# Side-chain requirements of a minibinder at a loop-rich site on an S1 motif domain-containing protein

A surface built largely from loops poses an awkward chemical problem. Exposed backbone groups, prolines and charges of both signs lie close together, so a binder must cover the nonpolar patches while compensating the polar groups it takes out of water. The target here, an S1 motif domain-containing protein, presents such a surface to a helical minibinder of 94 residues. All structures and effects on binding are computed, and none has been tested experimentally.

Target sequence: MPRSFKDHPVTRPGASSRERAPHGEPRPLARLGEVAFLKVVTVNDTGAFLDWGLPKDLLLPYGEQRSRPGVGKRVLVMVHEDARGRPLASMRLDKFIADEASGLSQGDKVELTIAEATDLGVKAVVDHRFWGLIYHDDMPQPLRRGQRLDGYVRRIRDDGRLDLALVPPGPARLDVVGDQILAALGRNQGYLTLSDKSPADEIKTRLGMSKSAFKQAIGRLYKRRLIAIEERGIRLLPDTENP

Starting binder sequence: MDEEFERFEEILLREAEEVGGDDENVRAAALFLINQIRRAWRESRDRGLTFREVLREFGERLAAQYGRAESGESPEMRYIYRVLERLREEAREA

The site comprises target residues A117 and T118 in a strand, H136 and D137 in a helix, and D119 and the stretch from M139 to R145 in loops. The binder meets it mainly through helix 2, with support from helices 3 and 4. Throughout, residues numbered above 100 belong to the target and the rest to the binder. Each design is made from the current lead, initially the starting sequence, and compared with it.

## 1. G20D

My guess is that G20D leaves predicted binding essentially unchanged. Neither the glycine nor the aspartate at this helix 1 position keeps up any contact with the target, so the new charge has no evident partner. The starting design remains the lead.

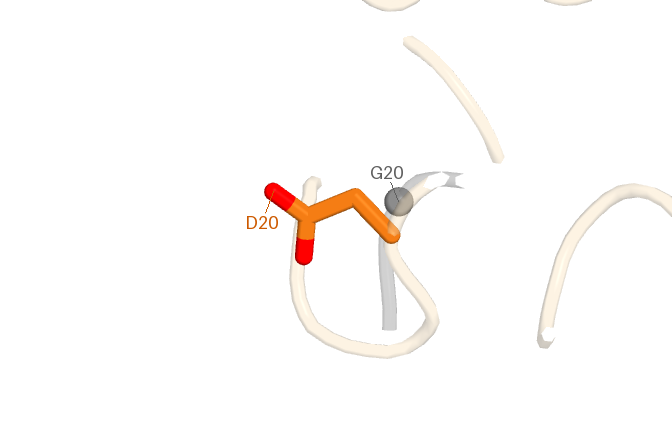
G20D, with the old binder laid onto the new pose, the old side chain gray and the new one orange; target residues, blue in close-ups, are too distant to be drawn. Here and below, any dashes link polar atoms that lie close in one sampled model; a bond that most other predictions lack is treated as absent in the text.

## 2. E76Y

The E76Y variant is predicted to bind far more weakly than the current lead. E76, on helix 4, forms a salt bridge with target R144, which a neutral tyrosine cannot reproduce. That loss is a plausible cause, although the variant cannot be placed reliably on the target. Glutamate is kept.

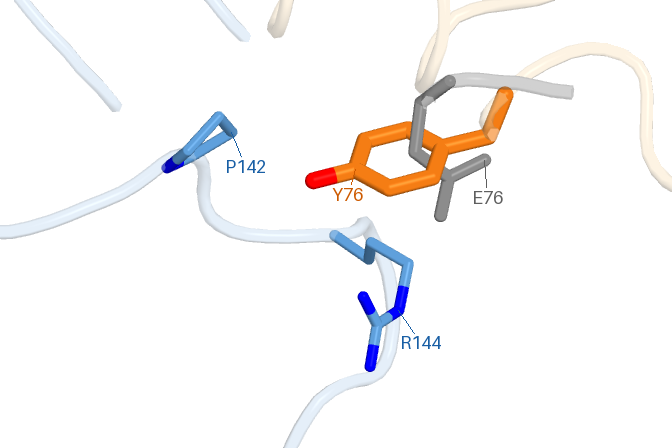
E76Y with target residues P142 and R144.

## 3. F32W

If F32W goes ahead, the current lead is predicted to be outperformed by a wide margin. F32, on helix 2, lies against the target loop from M139 to P142. Tryptophan preserves that packing and adds a hydrogen bond to the M139 backbone. Nearby, binder N35 exchanges its hydrogen bond to the D119 backbone for one to D137, and R39 gains one to the D137 backbone.

The indole probably suits this loop because it offers both a broad face for the prolines and an NH donor for an exposed carbonyl. This design becomes the lead.

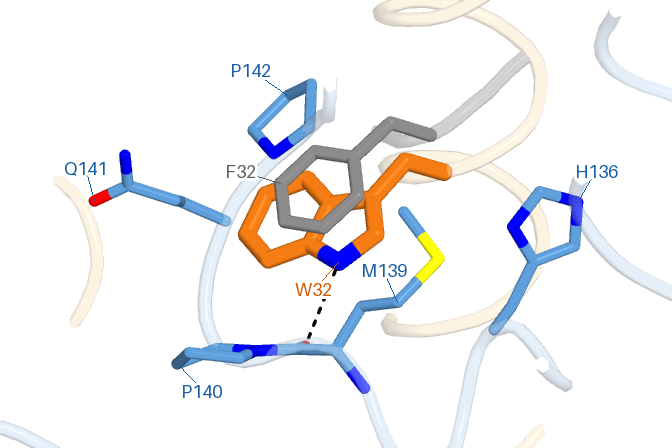
F32W with target H136 and the loop from M139 to P142.

## 4. L31H

Here L31H sharply lowers predicted binding. L31, on helix 2, rests on target A117 and T118, whereas histidine only grazes these residues, D119 and H136. A flat, polar imidazole seems a poor substitute for an aliphatic side chain against the strand's methyl groups, and leucine stays.

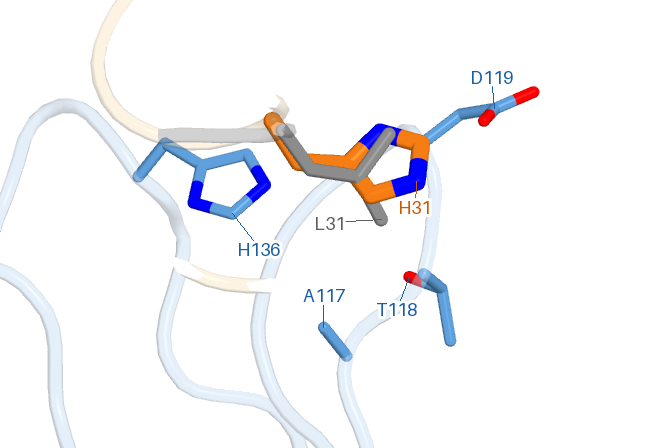
L31H with target residues A117, T118, D119 and H136.

## 5. E76W

With the current lead as the baseline, E76W greatly lowers computed affinity. Tryptophan makes contact with target P142 and R144, but the salt bridge to R144 disappears and the binder shifts. Aromatic packing apparently cannot repay the lost charge pair, so the replacement is set aside.

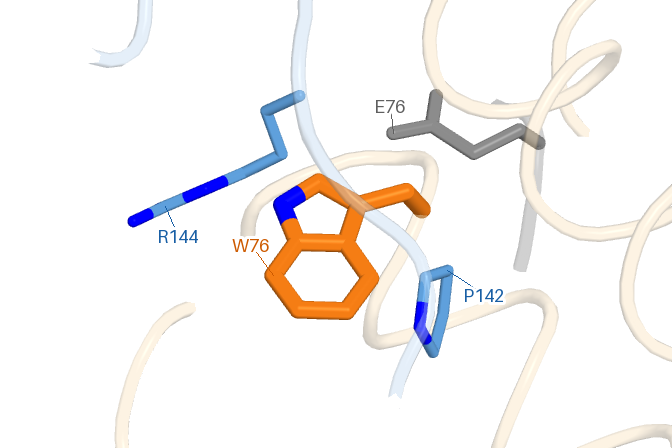
E76W with target residues P142 and R144.

## 6. R39Y

I expect R39Y to weaken binding. R39, on helix 2, lies against target D137 and hydrogen-bonds to its backbone. Tyrosine retains only the packing, the pose moves, and binder N35 turns from D137 back to the D119 backbone. Although arginine sits near the like charge of target K204, its fit to the acidic D137 seems to outweigh that cost, and it is retained.

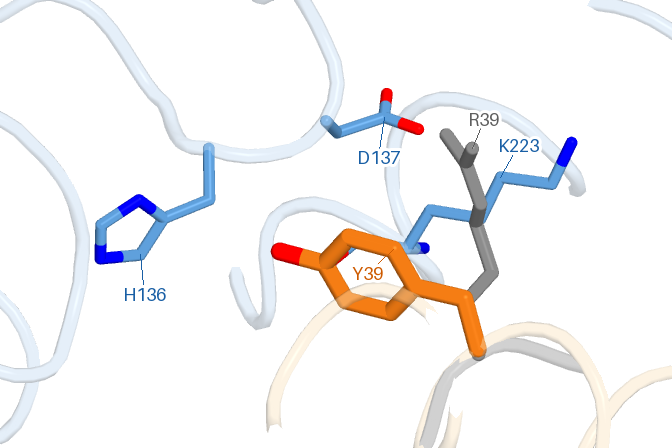
R39Y with target H136, D137 and K223, the old binder laid onto the new pose.

## 7. E76Y in the W32 background

With W32 present, the E76Y variant is expected to show much weaker binding than the current lead. Tyrosine settles against target P142, and the salt bridge to R144 is lost. Both aromatic replacements thus suggest that charge matters more than contact area here. The lead is unchanged.

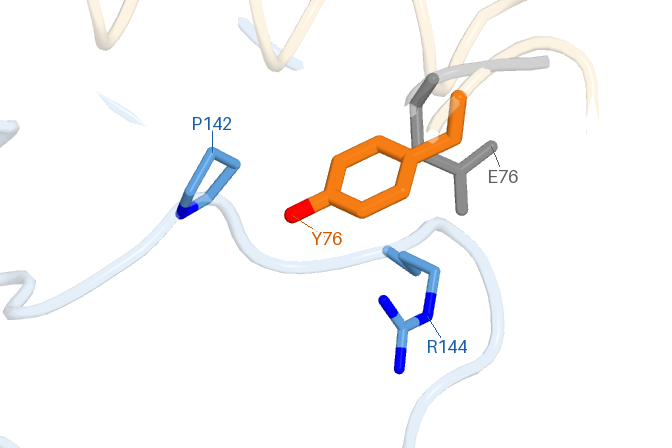
E76Y beside target P142 and R144.

## 8. Q65D

If Q65D is made, the current lead is predicted to remain the better binder. Q65, on helix 3, hydrogen-bonds to the backbone of target P140. Aspartate is shorter and has no side-chain donor, and it merely brushes R187, N188 and R206. These marginal contacts probably fail to offset the missing bond.

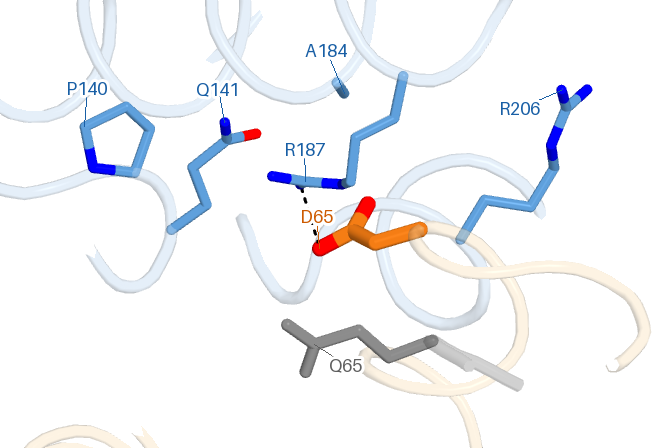
Q65D with target residues P140, Q141, A184, R187 and R206.

## 9. W32Y

Here W32Y lowers modelled binding severely. Tyrosine hydrogen-bonds to the backbone of target P140 and Q141 as well as M139, yet it gives up the packing against P140, and binder R39 loses its bond to the D137 backbone. Since phenylalanine also fares much worse than tryptophan, the larger ring may supply a fit that extra hydrogen bonds cannot replace. W32 stays.

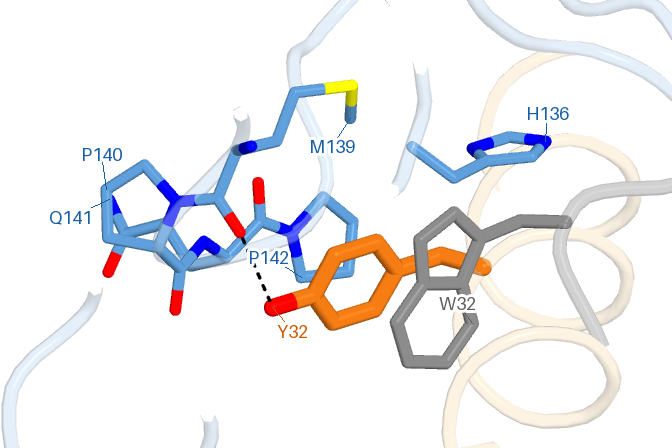
W32Y with target H136 and residues M139 to P142.

## 10. L31R

Relative to the current lead, L31R greatly reduces predicted affinity. Arginine still lies against target A117 and T118 and adds a salt bridge to D119, while binder W32 gains contact with H136. These contacts do not explain the decline. One possibility, consistent with L31H, is that partly burying a polar group here is costly. Leucine is kept.

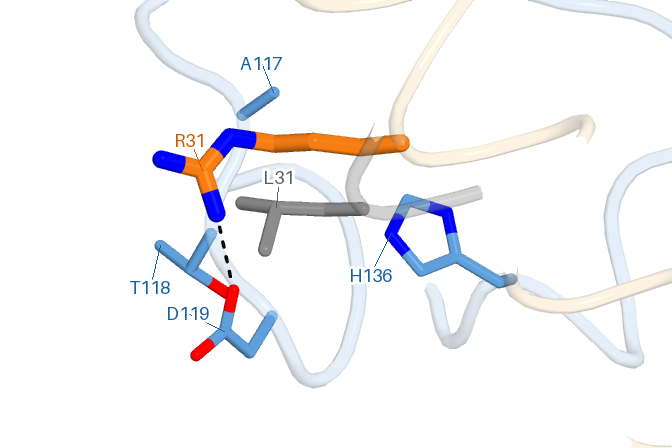
L31R with target residues A117, T118, D119 and H136.

## 11. A28L

My prediction is that A28L weakens binding. A28, on helix 2, scarcely reaches target A117 and L143. Leucine engages A117, V122, R144 and R145, and binder E24 gains a hydrogen bond to the A117 backbone. The added contacts leave the outcome unexplained, though crowding between strand and loop is conceivable. Alanine is retained.

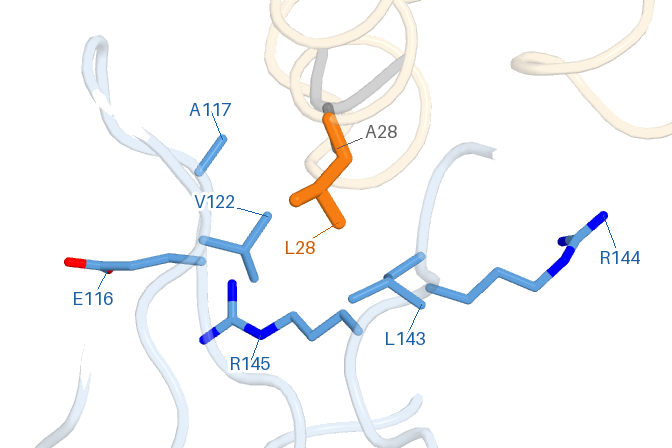
A28L with target E116, A117, V122 and L143 to R145.

## 12. Q65W

The Q65W variant is predicted to show weaker binding than the current lead. Tryptophan trades the hydrogen bond to the target's P140 backbone for one to Q141 and lies against P140 and Q189. The binder shifts, bringing W32 to Q189 and R39 to the R187 backbone, while N35 leaves D137 for the D119 backbone. Both replacements at position 65 lose the P140 bond, which suggests that it helps position the binder. Glutamine stays.

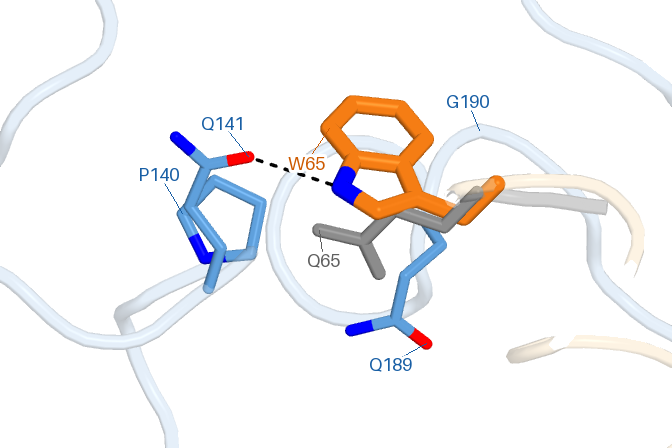
Q65W with target P140, Q141, Q189 and G190, the old binder laid onto the new pose.

## 13. I80T

If I80T is introduced, the current lead is expected to remain the better binder by far. I80, on helix 4, makes only glancing contact with target P142, and the variant yields no dependable bound arrangement. So slight a contact hardly accounts for the effect. Isoleucine may instead support the binder's own helical packing, which a smaller, polar threonine could loosen.

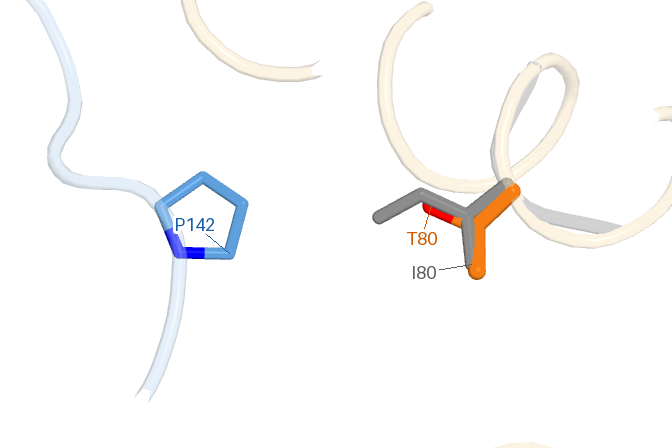
I80T with target P142, the variant laid onto the earlier design's pose.

## 14. A29M

Here A29M strongly lowers computed binding. Both side chains at this helix 2 position rest against target P142, so the contacts offer no clear cause. A methyl group may allow a close approach to the proline that the longer methionine hinders. Alanine is kept.

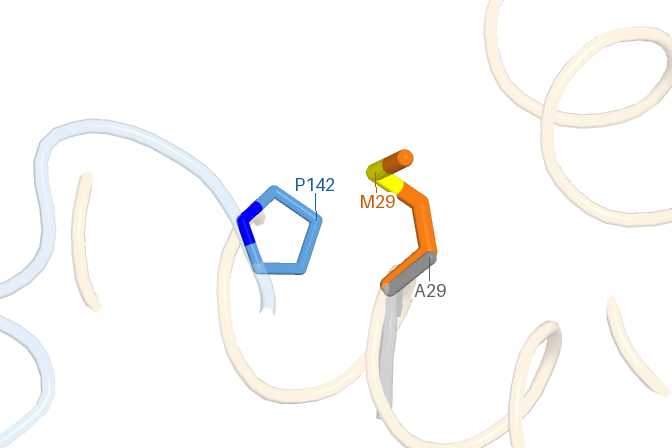
A29M with target residue P142.

## 15. E24D

Against the current lead, E24D keeps predicted affinity near baseline. E24, on helix 2, lies along target R145. Aspartate maintains that contact and forms a salt bridge with it, while binder R39 no longer sits close to K204. These apparently favorable changes bring no clear benefit, and E24 is carried forward.

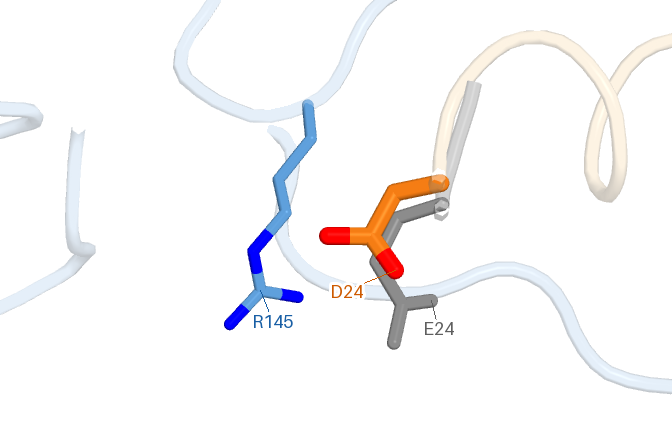
E24D with target residue R145.

## 16. N35A

I expect N35A to strengthen binding. N35, on helix 2, rests against target H136 and hydrogen-bonds to D137. Alanine gives up the bond but keeps the packing, and binder W32 now reaches H136 too. The asparagine, whose partner varies between designs, may gain too little from its bond to pay for leaving water. Binder R39 also ceases to lie near K204, although several lower-ranked designs share that change. This design becomes the lead.

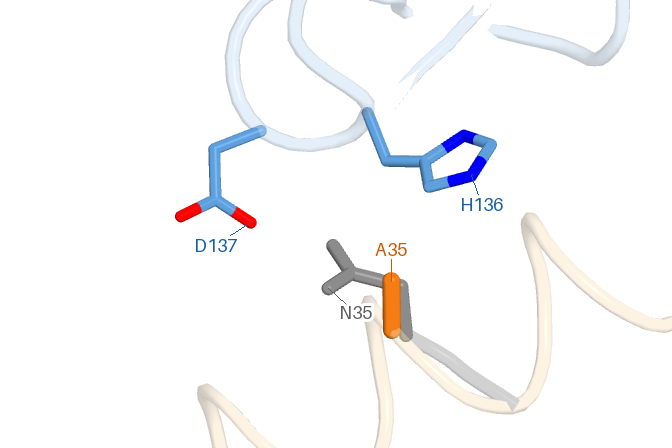
N35A with target residues H136 and D137.

## The resulting interface

The best design of the series is F32W/N35A. It is predicted to bind far better than the starting design, and its interface is modelled with confidence.

Final binder sequence: MDEEFERFEEILLREAEEVGGDDENVRAAALWLIAQIRRAWRESRDRGLTFREVLREFGERLAAQYGRAESGESPEMRYIYRVLERLREEAREA

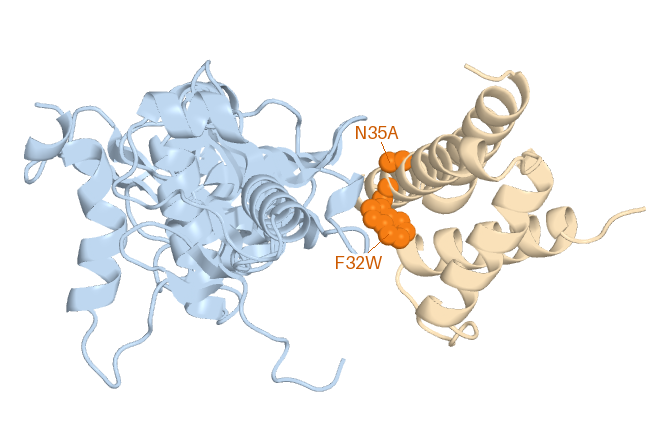
The whole final complex, with the target pale blue, the binder pale orange and the side chains changed by F32W/N35A as orange spheres.

The predictions favor a compact, largely nonpolar center on binder helix 2. Tryptophan at position 32 covers target H136 and the loop from M139 to P142 while bonding to the M139 backbone, and leucine at 31 covers A117 and T118. Around them, alanine is preferred to the larger residues tried at 28, 29 and 35.

At the rim, the models favor specific polar partners: glutamate at binder position 76 for target R144, arginine at 39 for D137, and glutamine at 65 for the P140 backbone. Either acidic residue serves at 24, beside R145. Binder N25 and Q36 bond to the backbones of R145 and H136 respectively, although no replacement tests their importance.

The same predictions argue against polar side chains at 31, smaller rings at 32, aromatic replacements at 39, 65 and 76, and threonine in place of isoleucine at 80. Additional contacts alone are an unreliable guide at this site, where the favored design combines a large indole, small neighbors and well-matched polar groups at the edge.